The surface covered by this nanobody, on a family 5 extracellular solute-binding protein from Aurantimonadaceae, comprised one face of a helix, a short strand, and the loops and helical turns around that strand. It offered a mix of hydrophobic side chains, acidic groups and exposed backbone.

The target sequence, possibly one domain of the protein: MVLATVALAGCRTDAAPLAVPVGPAPNAAEVRYIRDTGAAIYRRQGFERTRGFVFAEPGRGFAVCLRAPLRDGRLDHTLLILQRRIEGAVSQVEDDATILRAAADVGPCRNRSDWVPA

The starting nanobody: EVQLVESGGGLVRAGGSLRLSCAASLRSPNIVIGPMGWFRQDPGKEREFVAAIRMIGGSTSYPDSVKGRFTISKDNARNAVYLQMNNLKPEDTAVYYCAVKDLTSREPGRYPYWGQGTQVTVSS

Co-folded model of the target and the binder:
Amino acid sequence: MVLATVALAGCRTDAAPLAVPVGPAPNAAEVRYIRDTGAAIYRRQGFERTRGFVFAEPGRGFAVCLRAPLRDGRLDHTLLILQRRIEGAVSQVEDDATILRAAADVGPCRNRSDWVPA
Amino acid sequence: EVQLVESGGGLVRAGGSLRLSCAASLRSPNIVIGPMGWFRQDPGKEREFVAAIRMIGGSTSYPDSVKGRFTISKDNARNAVYLQMNNLKPEDTAVYYCAVKDLTSREPGRYPYWGQGTQVTVSS
């Protein structure tokens, strides 16, 4: 909940790192899956993901957002929902993912400040 | 939507080999195919998982009943998978179905798209 409201200004003169509110985050296997899937979506590298899941519940899924620049400078958003957590590479054929890109579906991806390189 | 075209079934003696093919025709270039694979069914029995491959990343899965004898492979350019079946046994006799998940669909889980099936018959 608490957010990074004070970047480097904590130096005024005591820098205090701002705590990033986090839910669960993708593990290493999930990061690889997200990267490979995003590359298939955008047909390129250099896109970003949210650091953590934007929602994470067994009945709703475990979702991250992706973004990539369009030619006109706007950012395209994708909501990528994993039906379940990925614990390793072996069970990935039973992984269900859902890729949503319509404006009506990517609301959780707007106005976020937690983007990292995918 | 996705349409699947299967080929390669037939009659073979025990110990022989067959290669099944399945190609997905995508209606839209925005479709992203996830897992794609093969199931089989004898008359009067439940459908049995045979092999699957994730088109993204290439990981594979097989039940013990076919492991070491069957190999699934993919061709992403053609949105196709192939099932090499070696050392076939009479119990491998079944209708083999290709199935696929479209990750851009809203339906989580399950293989929503299926082929018509191709008969494999292994004679003693």
């Amino acid at each position: 909940m608490v957010l990074a409201t004070v970047a480097l200004a904590g130096c005024r003169t005591d820098a205090a790192p701002l705590a990033v509110p986090v839910g669960p985050a993708p593990n290493a296997a999930e990061v690889r899956y997200i990267r490979d899937t995003g590359a298939a979506i955008y047909r390129r590298q250099g896109f970003e993901r949210t650091r953590g899941f934007v929602f994470a519940e067994p009945g709703r899924g475990f979702a991250v957002c992706l973004r990539a620049p369009l030619r006109d400078g706007r950012l395209d958003h994708t909501l990528l929902i994993l039906q379940r957590r990925i614990e390793g590479a072996v069970s990935q054929v039973e992984d269900d993912a859902t890729i949503l890109r319509a404006a009506a579906d990517v609301g959780p991806c707007r106005n976020r400040s937690d983007w990292v390189p995918a | 939507e996705v349409q699947l075209v299967e080929s390669g079934g037939g009659l073979v003696r025990a110990g022989g080999s067959l290669r099944l093919s399945c190609a997905a025709s995508l209606r839209s270039p925005n479709i992203v195919i996830g897992p794609m694979g093969w199931f089989r069914q004898d008359p009067g029995k439940e459908r049995e998982f045979v092999a699957a491959i994730r088109m993204i990343g290439g990981s594979t899965s097989y039940p013990d009943s076919v492991k070491g004898r069957f190999t699934i492979s993919k061709d992403n350019a053609r949105n196709a998978v192939y099932l090499q079946m070696n050392n076939l046994k009479p119990e491998d006799t079944a209708v083999y179905y290709c199935a696929v998940k479209d990750l851009t669909s809203r339906e989580p889980g399950r293989y929503p798209y299926w082929g018509q099936g191709t008969q494999v018959t292994v004679s003693s």

Residues are numbered sequentially along each chain, not by an antibody scheme. Every structure described here, and every gain, loss or lack of effect, was estimated by computation rather than measured.

At the start, the binder's CDR2 rested on target Y33, D36, T37, A40, Q92 and V93, its CDR1 touched target I99, and its CDR3 met target D96, I99 and D105. Each mutant was made from, and compared with, the best design so far, called the parent sequence.

R54->N changed a binder CDR2 arginine that lay against target Y33 and Q92. The mutation was predicted to stabilize the complex and was carried forward. The asparagine left Y33 but hydrogen-bonded to Q92. Binder S61 gained a hydrogen bond to the backbone of target Q92 and binder F49 reached target V93, while binder K101 lost its packing against target D96. The shorter side chain probably let CDR2 settle closer around Q92.

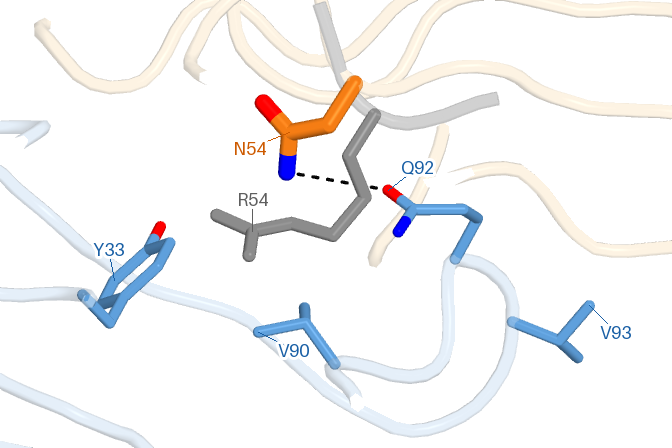
Binder R54->N, with the old side chain in gray, the new one in orange, and target Y33, V90, Q92 and V93 in blue. Only one of the repeated predictions is pictured each time, with dashes for its possible hydrogen bonds; a bond that most other predictions lack is treated as absent in the text.

L103->F replaced a CDR3 leucine that touched target A97 and I99 and shared a backbone-to-backbone hydrogen bond with I99. The mutant came out far behind in the prediction. It could not be placed reliably on the target, so the cause is uncertain, but a rigid ring may not fit where the two backbones meet.

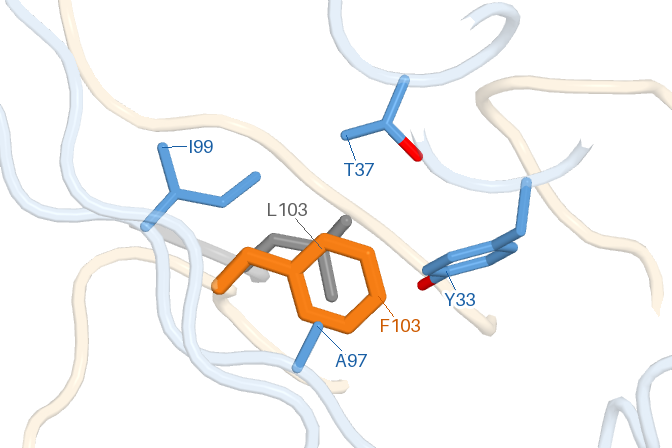
Binder L103->F with target Y33, T37, A97 and I99.

K101->R/P112->D altered two CDR3 residues: the lysine formed a salt bridge with target D96, and the proline had no lasting target contact. The pair outperformed the parent sequence in silico, and both were kept. In a shifted pose, binder R101 retained the salt bridge, packed against D96 and hydrogen-bonded to target T98 and the backbone of target A97, while binder D112 made no consistent contact. Binder P35 and P108 reached target V93 and Q83, respectively, as some other contacts with target Q92 and V93 lapsed. Arginine's ability to donate several hydrogen bonds is a plausible explanation, although neither mutation was tested alone.

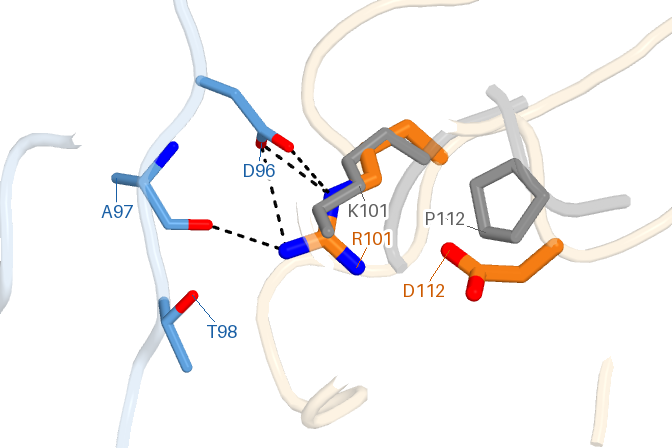
Binder K101->R/P112->D with target D96, A97 and T98.

N54->R restored the original residue where the asparagine now only grazed target Y33, Q92, V93 and D95. The reversion was predicted to destabilize the complex. Binder R54 lay against target Y33 and formed a salt bridge with target D96, while binder R101 lost its own bridge and packing there. The two arginines may have competed for one carboxylate.

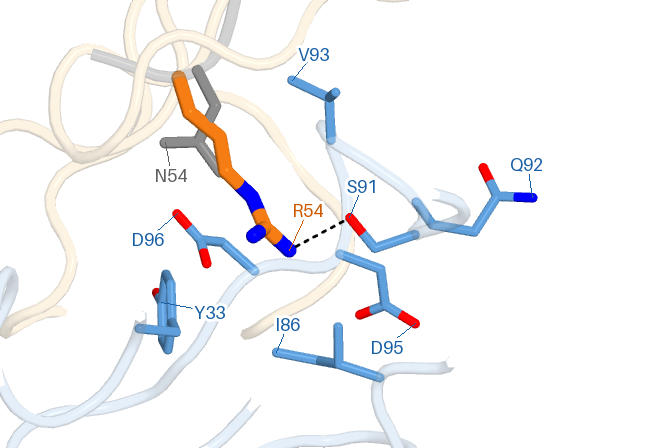
Binder N54->R with target residues including Y33, Q92, D95 and D96.

I56->V/R101->E shortened a CDR2 isoleucine resting on target Y33, D36 and T37, and reversed the charge of the arginine that engaged target D96, A97 and T98. The combination was predicted to be severely damaging, and no trustworthy binding mode emerged. Repulsion between the glutamate and D96 is a likely cause, though reduced packing on the helix could have contributed.

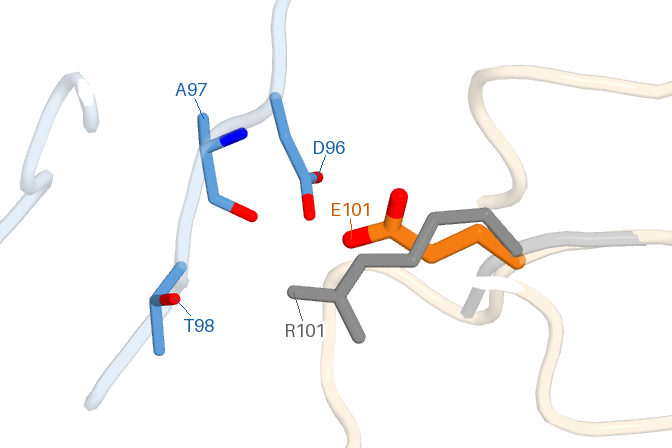
Binder R101->E, with the mutant laid onto the earlier design's pose beside target D96, A97 and T98.

R101->M exchanged that same arginine, with its salt bridge and hydrogen bonds, for a long, uncharged side chain. This mutant underperformed by a wide margin in silico. The methionine merely brushed target D95, and binder P35 lost its contact with target V93. Length alone apparently could not replace charge and hydrogen-bond donors at this polar site.

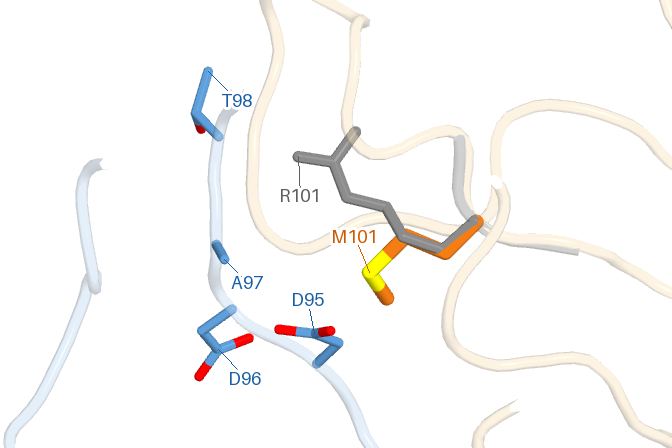
Binder R101->M with target D95, D96, A97 and T98.

Y111->A removed a CDR3 aromatic ring that made only slight contact with target V93. It was predicted to destabilize the complex greatly. The alanine had no persistent target contact, but so small a change at the interface does not explain the result. The tyrosine may have supported the shape of CDR3.

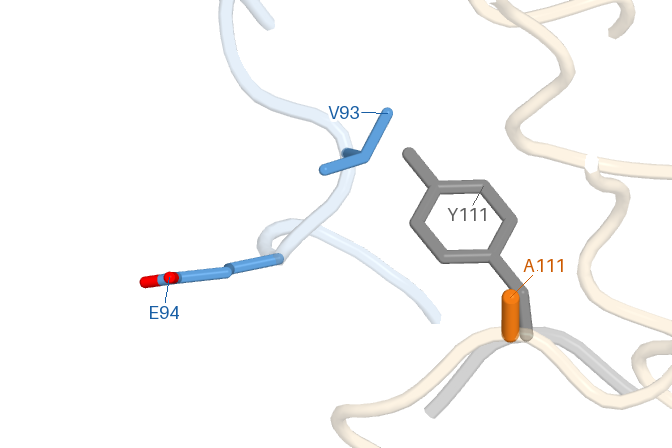
Binder Y111->A with target V93 and E94.

Y111->K put a flexible, positive side chain in place of the same tyrosine at the edge of target V93. The mutant fell far behind the parent sequence in the prediction. The lysine hydrogen-bonded to target T98 and the backbone of target A97, and binder P35 and N54 gained contacts around target D95. However, binder R101 lost its bond to A97 and its packing on target D96, and binder P29 lost a backbone hydrogen bond to target R43. The lysine seems to have intruded on the arginine's site, although the alanine result suggests that losing the ring was costly in itself.

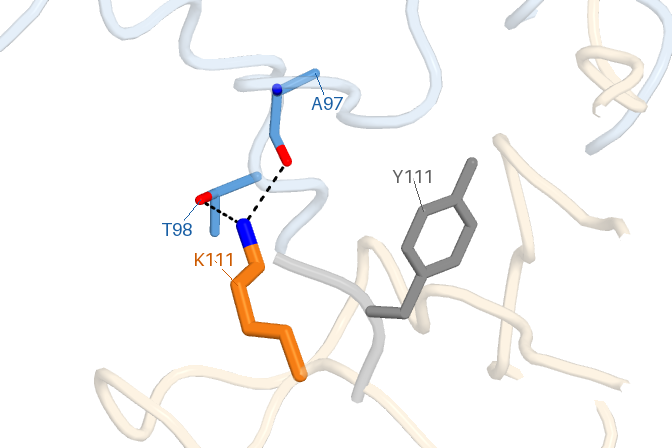
Binder Y111->K, with the old binder laid onto the new pose beside target A97 and T98.

S61->M/R101->N changed a CDR2 serine lying against target V93 along with the arginine bound to target D96, A97 and T98. The pair was predicted to be highly damaging. The methionine covered target V93 and E94, and binder R110 also engaged E94, but the asparagine scarcely reached D96 and binder P108 left target Q83. Losing the arginine's network probably outweighed the additions, though the methionine's own effect was not isolated.

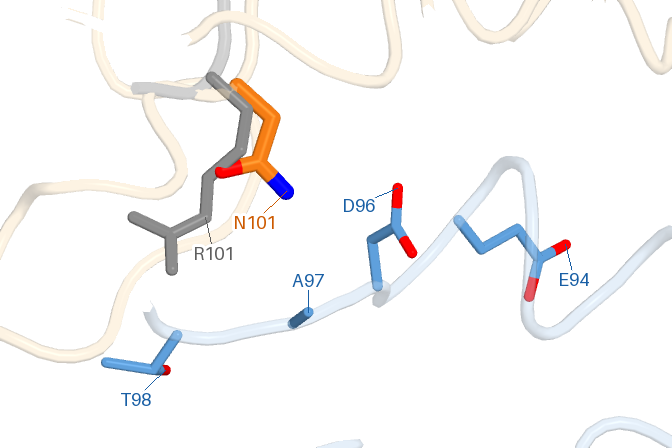
Binder R101->N with target E94, D96, A97 and T98.

G109->N/Y111->F gave a side chain to a CDR3 glycine whose backbone hydrogen-bonded to target D96, and took the hydroxyl from the tyrosine near target V93. The mutant underperformed in silico. The backbone bond survived, the phenylalanine held no regular target contact, and binder F49 and L103 gained packing on target V93 and A97, respectively. These contacts do not account for the decline. It was smaller than with alanine or lysine at binder position 111, consistent with a useful ring, but the two mutations cannot be separated.

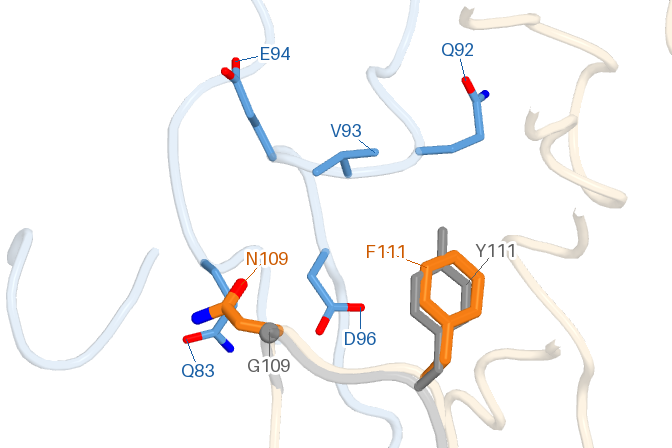
Binder G109->N/Y111->F with target Q83, Q92, V93, E94 and D96.

L103->W/T104->V altered neighboring CDR3 residues that both leaned on target I99, the leucine also pairing with its backbone. Together they were predicted to destabilize the complex strongly, and the binder's position was left uncertain. As with phenylalanine, an aromatic group at binder position 103 may have crowded the strand, though loss of the threonine hydroxyl could also have mattered.

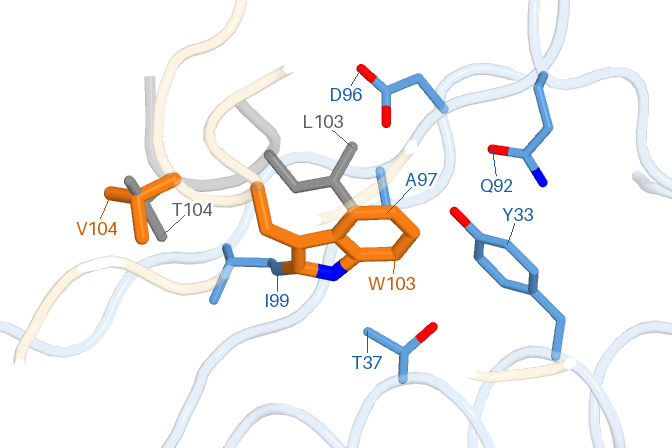
Binder L103->W/T104->V with target residues including Y33, T37, A97 and I99.

N54->S shortened the CDR2 asparagine that lightly touched target Y33, Q92, V93 and D95. It came out behind in the prediction. The serine only skimmed target E94, and although binder L103 gained contact with target A97, binder R101 lost its salt bridge and packing with target D96. Since both a larger and a smaller replacement broke that bridge, asparagine may have helped indirectly by maintaining the pose.

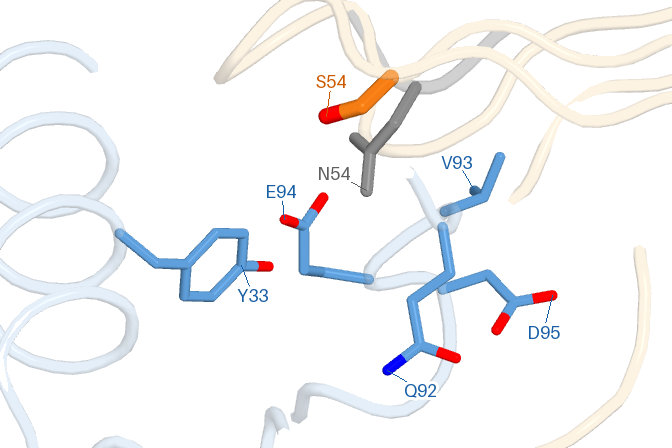
Binder N54->S with target Y33, Q92, V93, E94 and D95.

R101->V placed a short, branched hydrophobe where the binder's arginine had engaged target D96, A97 and T98. The mutation was predicted to be very damaging. The valine made only glancing contact with target Q92 and D96, and binder P35 came away from target V93. Like methionine, valine presumably had nothing to offer the polar groups here.

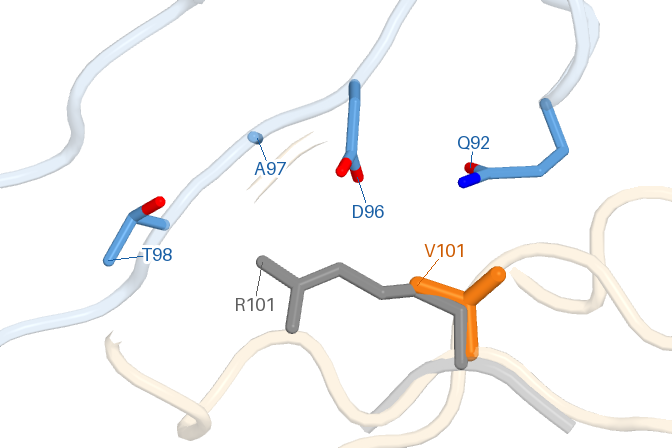
Binder R101->V with target Q92, D96, A97 and T98.

T104->R swapped the CDR3 threonine resting on target I99 for a long, charged residue. The mutant underperformed the parent sequence in silico. The arginine still lay against I99, so the contacts give no clear reason. A compact, beta-branched residue may better suit the backbone alongside the target strand.

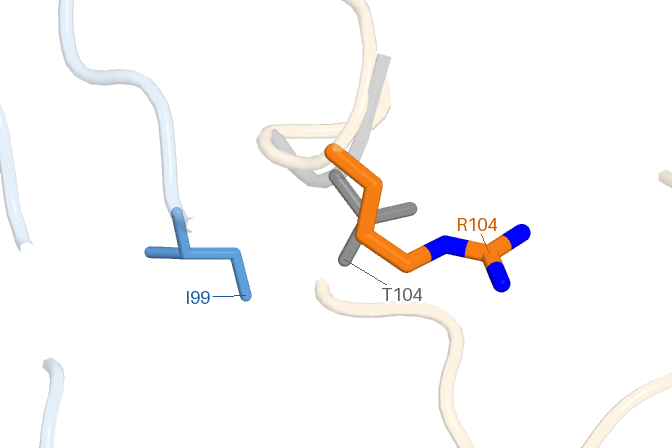
Binder T104->R with target I99.

I53->N introduced a polar residue in place of a CDR2 isoleucine that had marginal contact with target V93. The mutation was predicted to be advantageous and joined the parent sequence. The asparagine had no sustained contact with the target, leaving the gain unexplained by direct interactions. It may have altered how CDR2 presented its other residues.

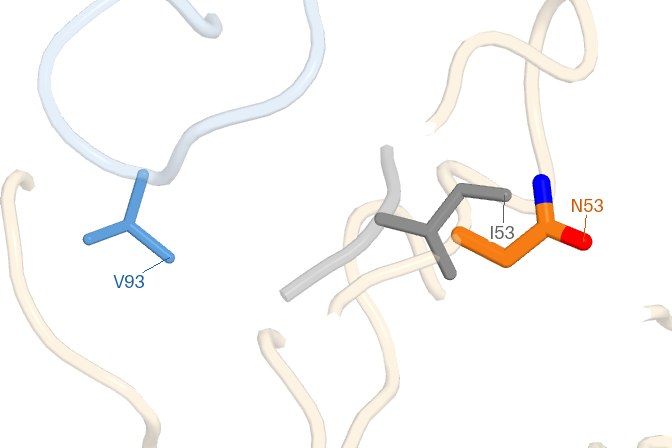
Binder I53->N with target V93.

T104->P substituted proline for the binder threonine in contact with target I99. The mutant came out far behind in the prediction, with no dependable placement on the target. Proline restricts the backbone and lacks an amide hydrogen, so it may have disturbed the adjacent pairing of binder L103 with I99.

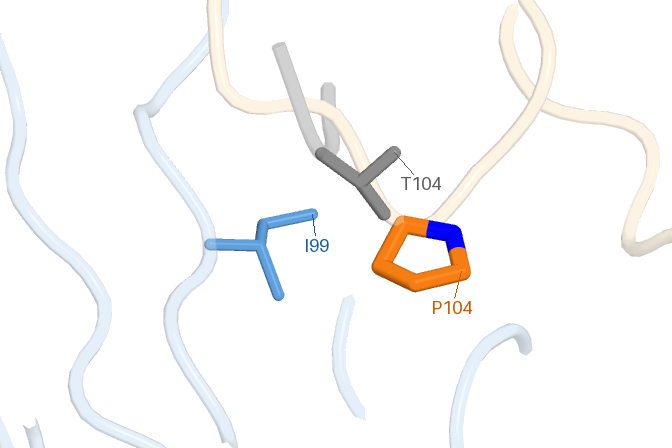
Binder T104->P with target I99.

The best design overall carried I53->N/R54->N/K101->R/P112->D. It far outperformed the starting nanobody in silico, and its interface was predicted with confidence.

Its sequence: EVQLVESGGGLVRAGGSLRLSCAASLRSPNIVIGPMGWFRQDPGKEREFVAANNMIGGSTSYPDSVKGRFTISKDNARNAVYLQMNNLKPEDTAVYYCAVRDLTSREPGRYDYWGQGTQVTVSS

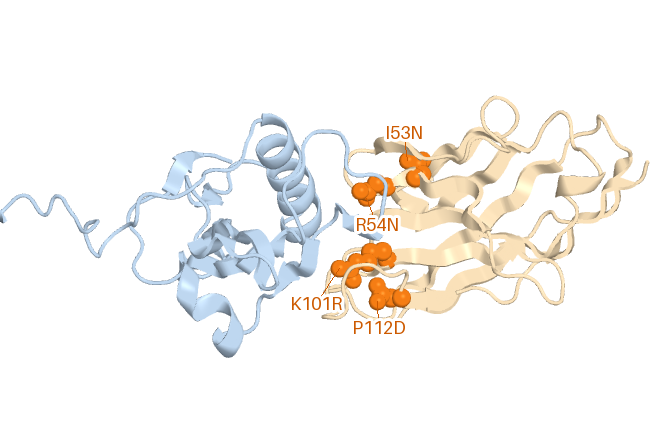
The whole final complex, with the target in pale blue, the binder in pale orange and the side chains that differ from the start as orange spheres.

The predictions favored a binder anchored by CDR3 along the target strand. Arginine at binder position 101 joined target D96, A97 and T98, leucine at 103 paired with the backbone of target I99, and threonine at 104 rested on the same residue. In the final model, hydrophobic binder V32 and I56 covered the helix and binder R106 formed a salt bridge with target D105, though none of these was tested alone. The predictions also preferred asparagine at binder positions 53 and 54, the latter ultimately bonding to the backbone of target V90, and tyrosine at 111, against target V93. They argued against neutral or acidic residues at binder position 101, aromatic bulk at 103, proline or arginine at 104, loss of the ring at 111, and added positive side chains that compete for the partners of binder R101.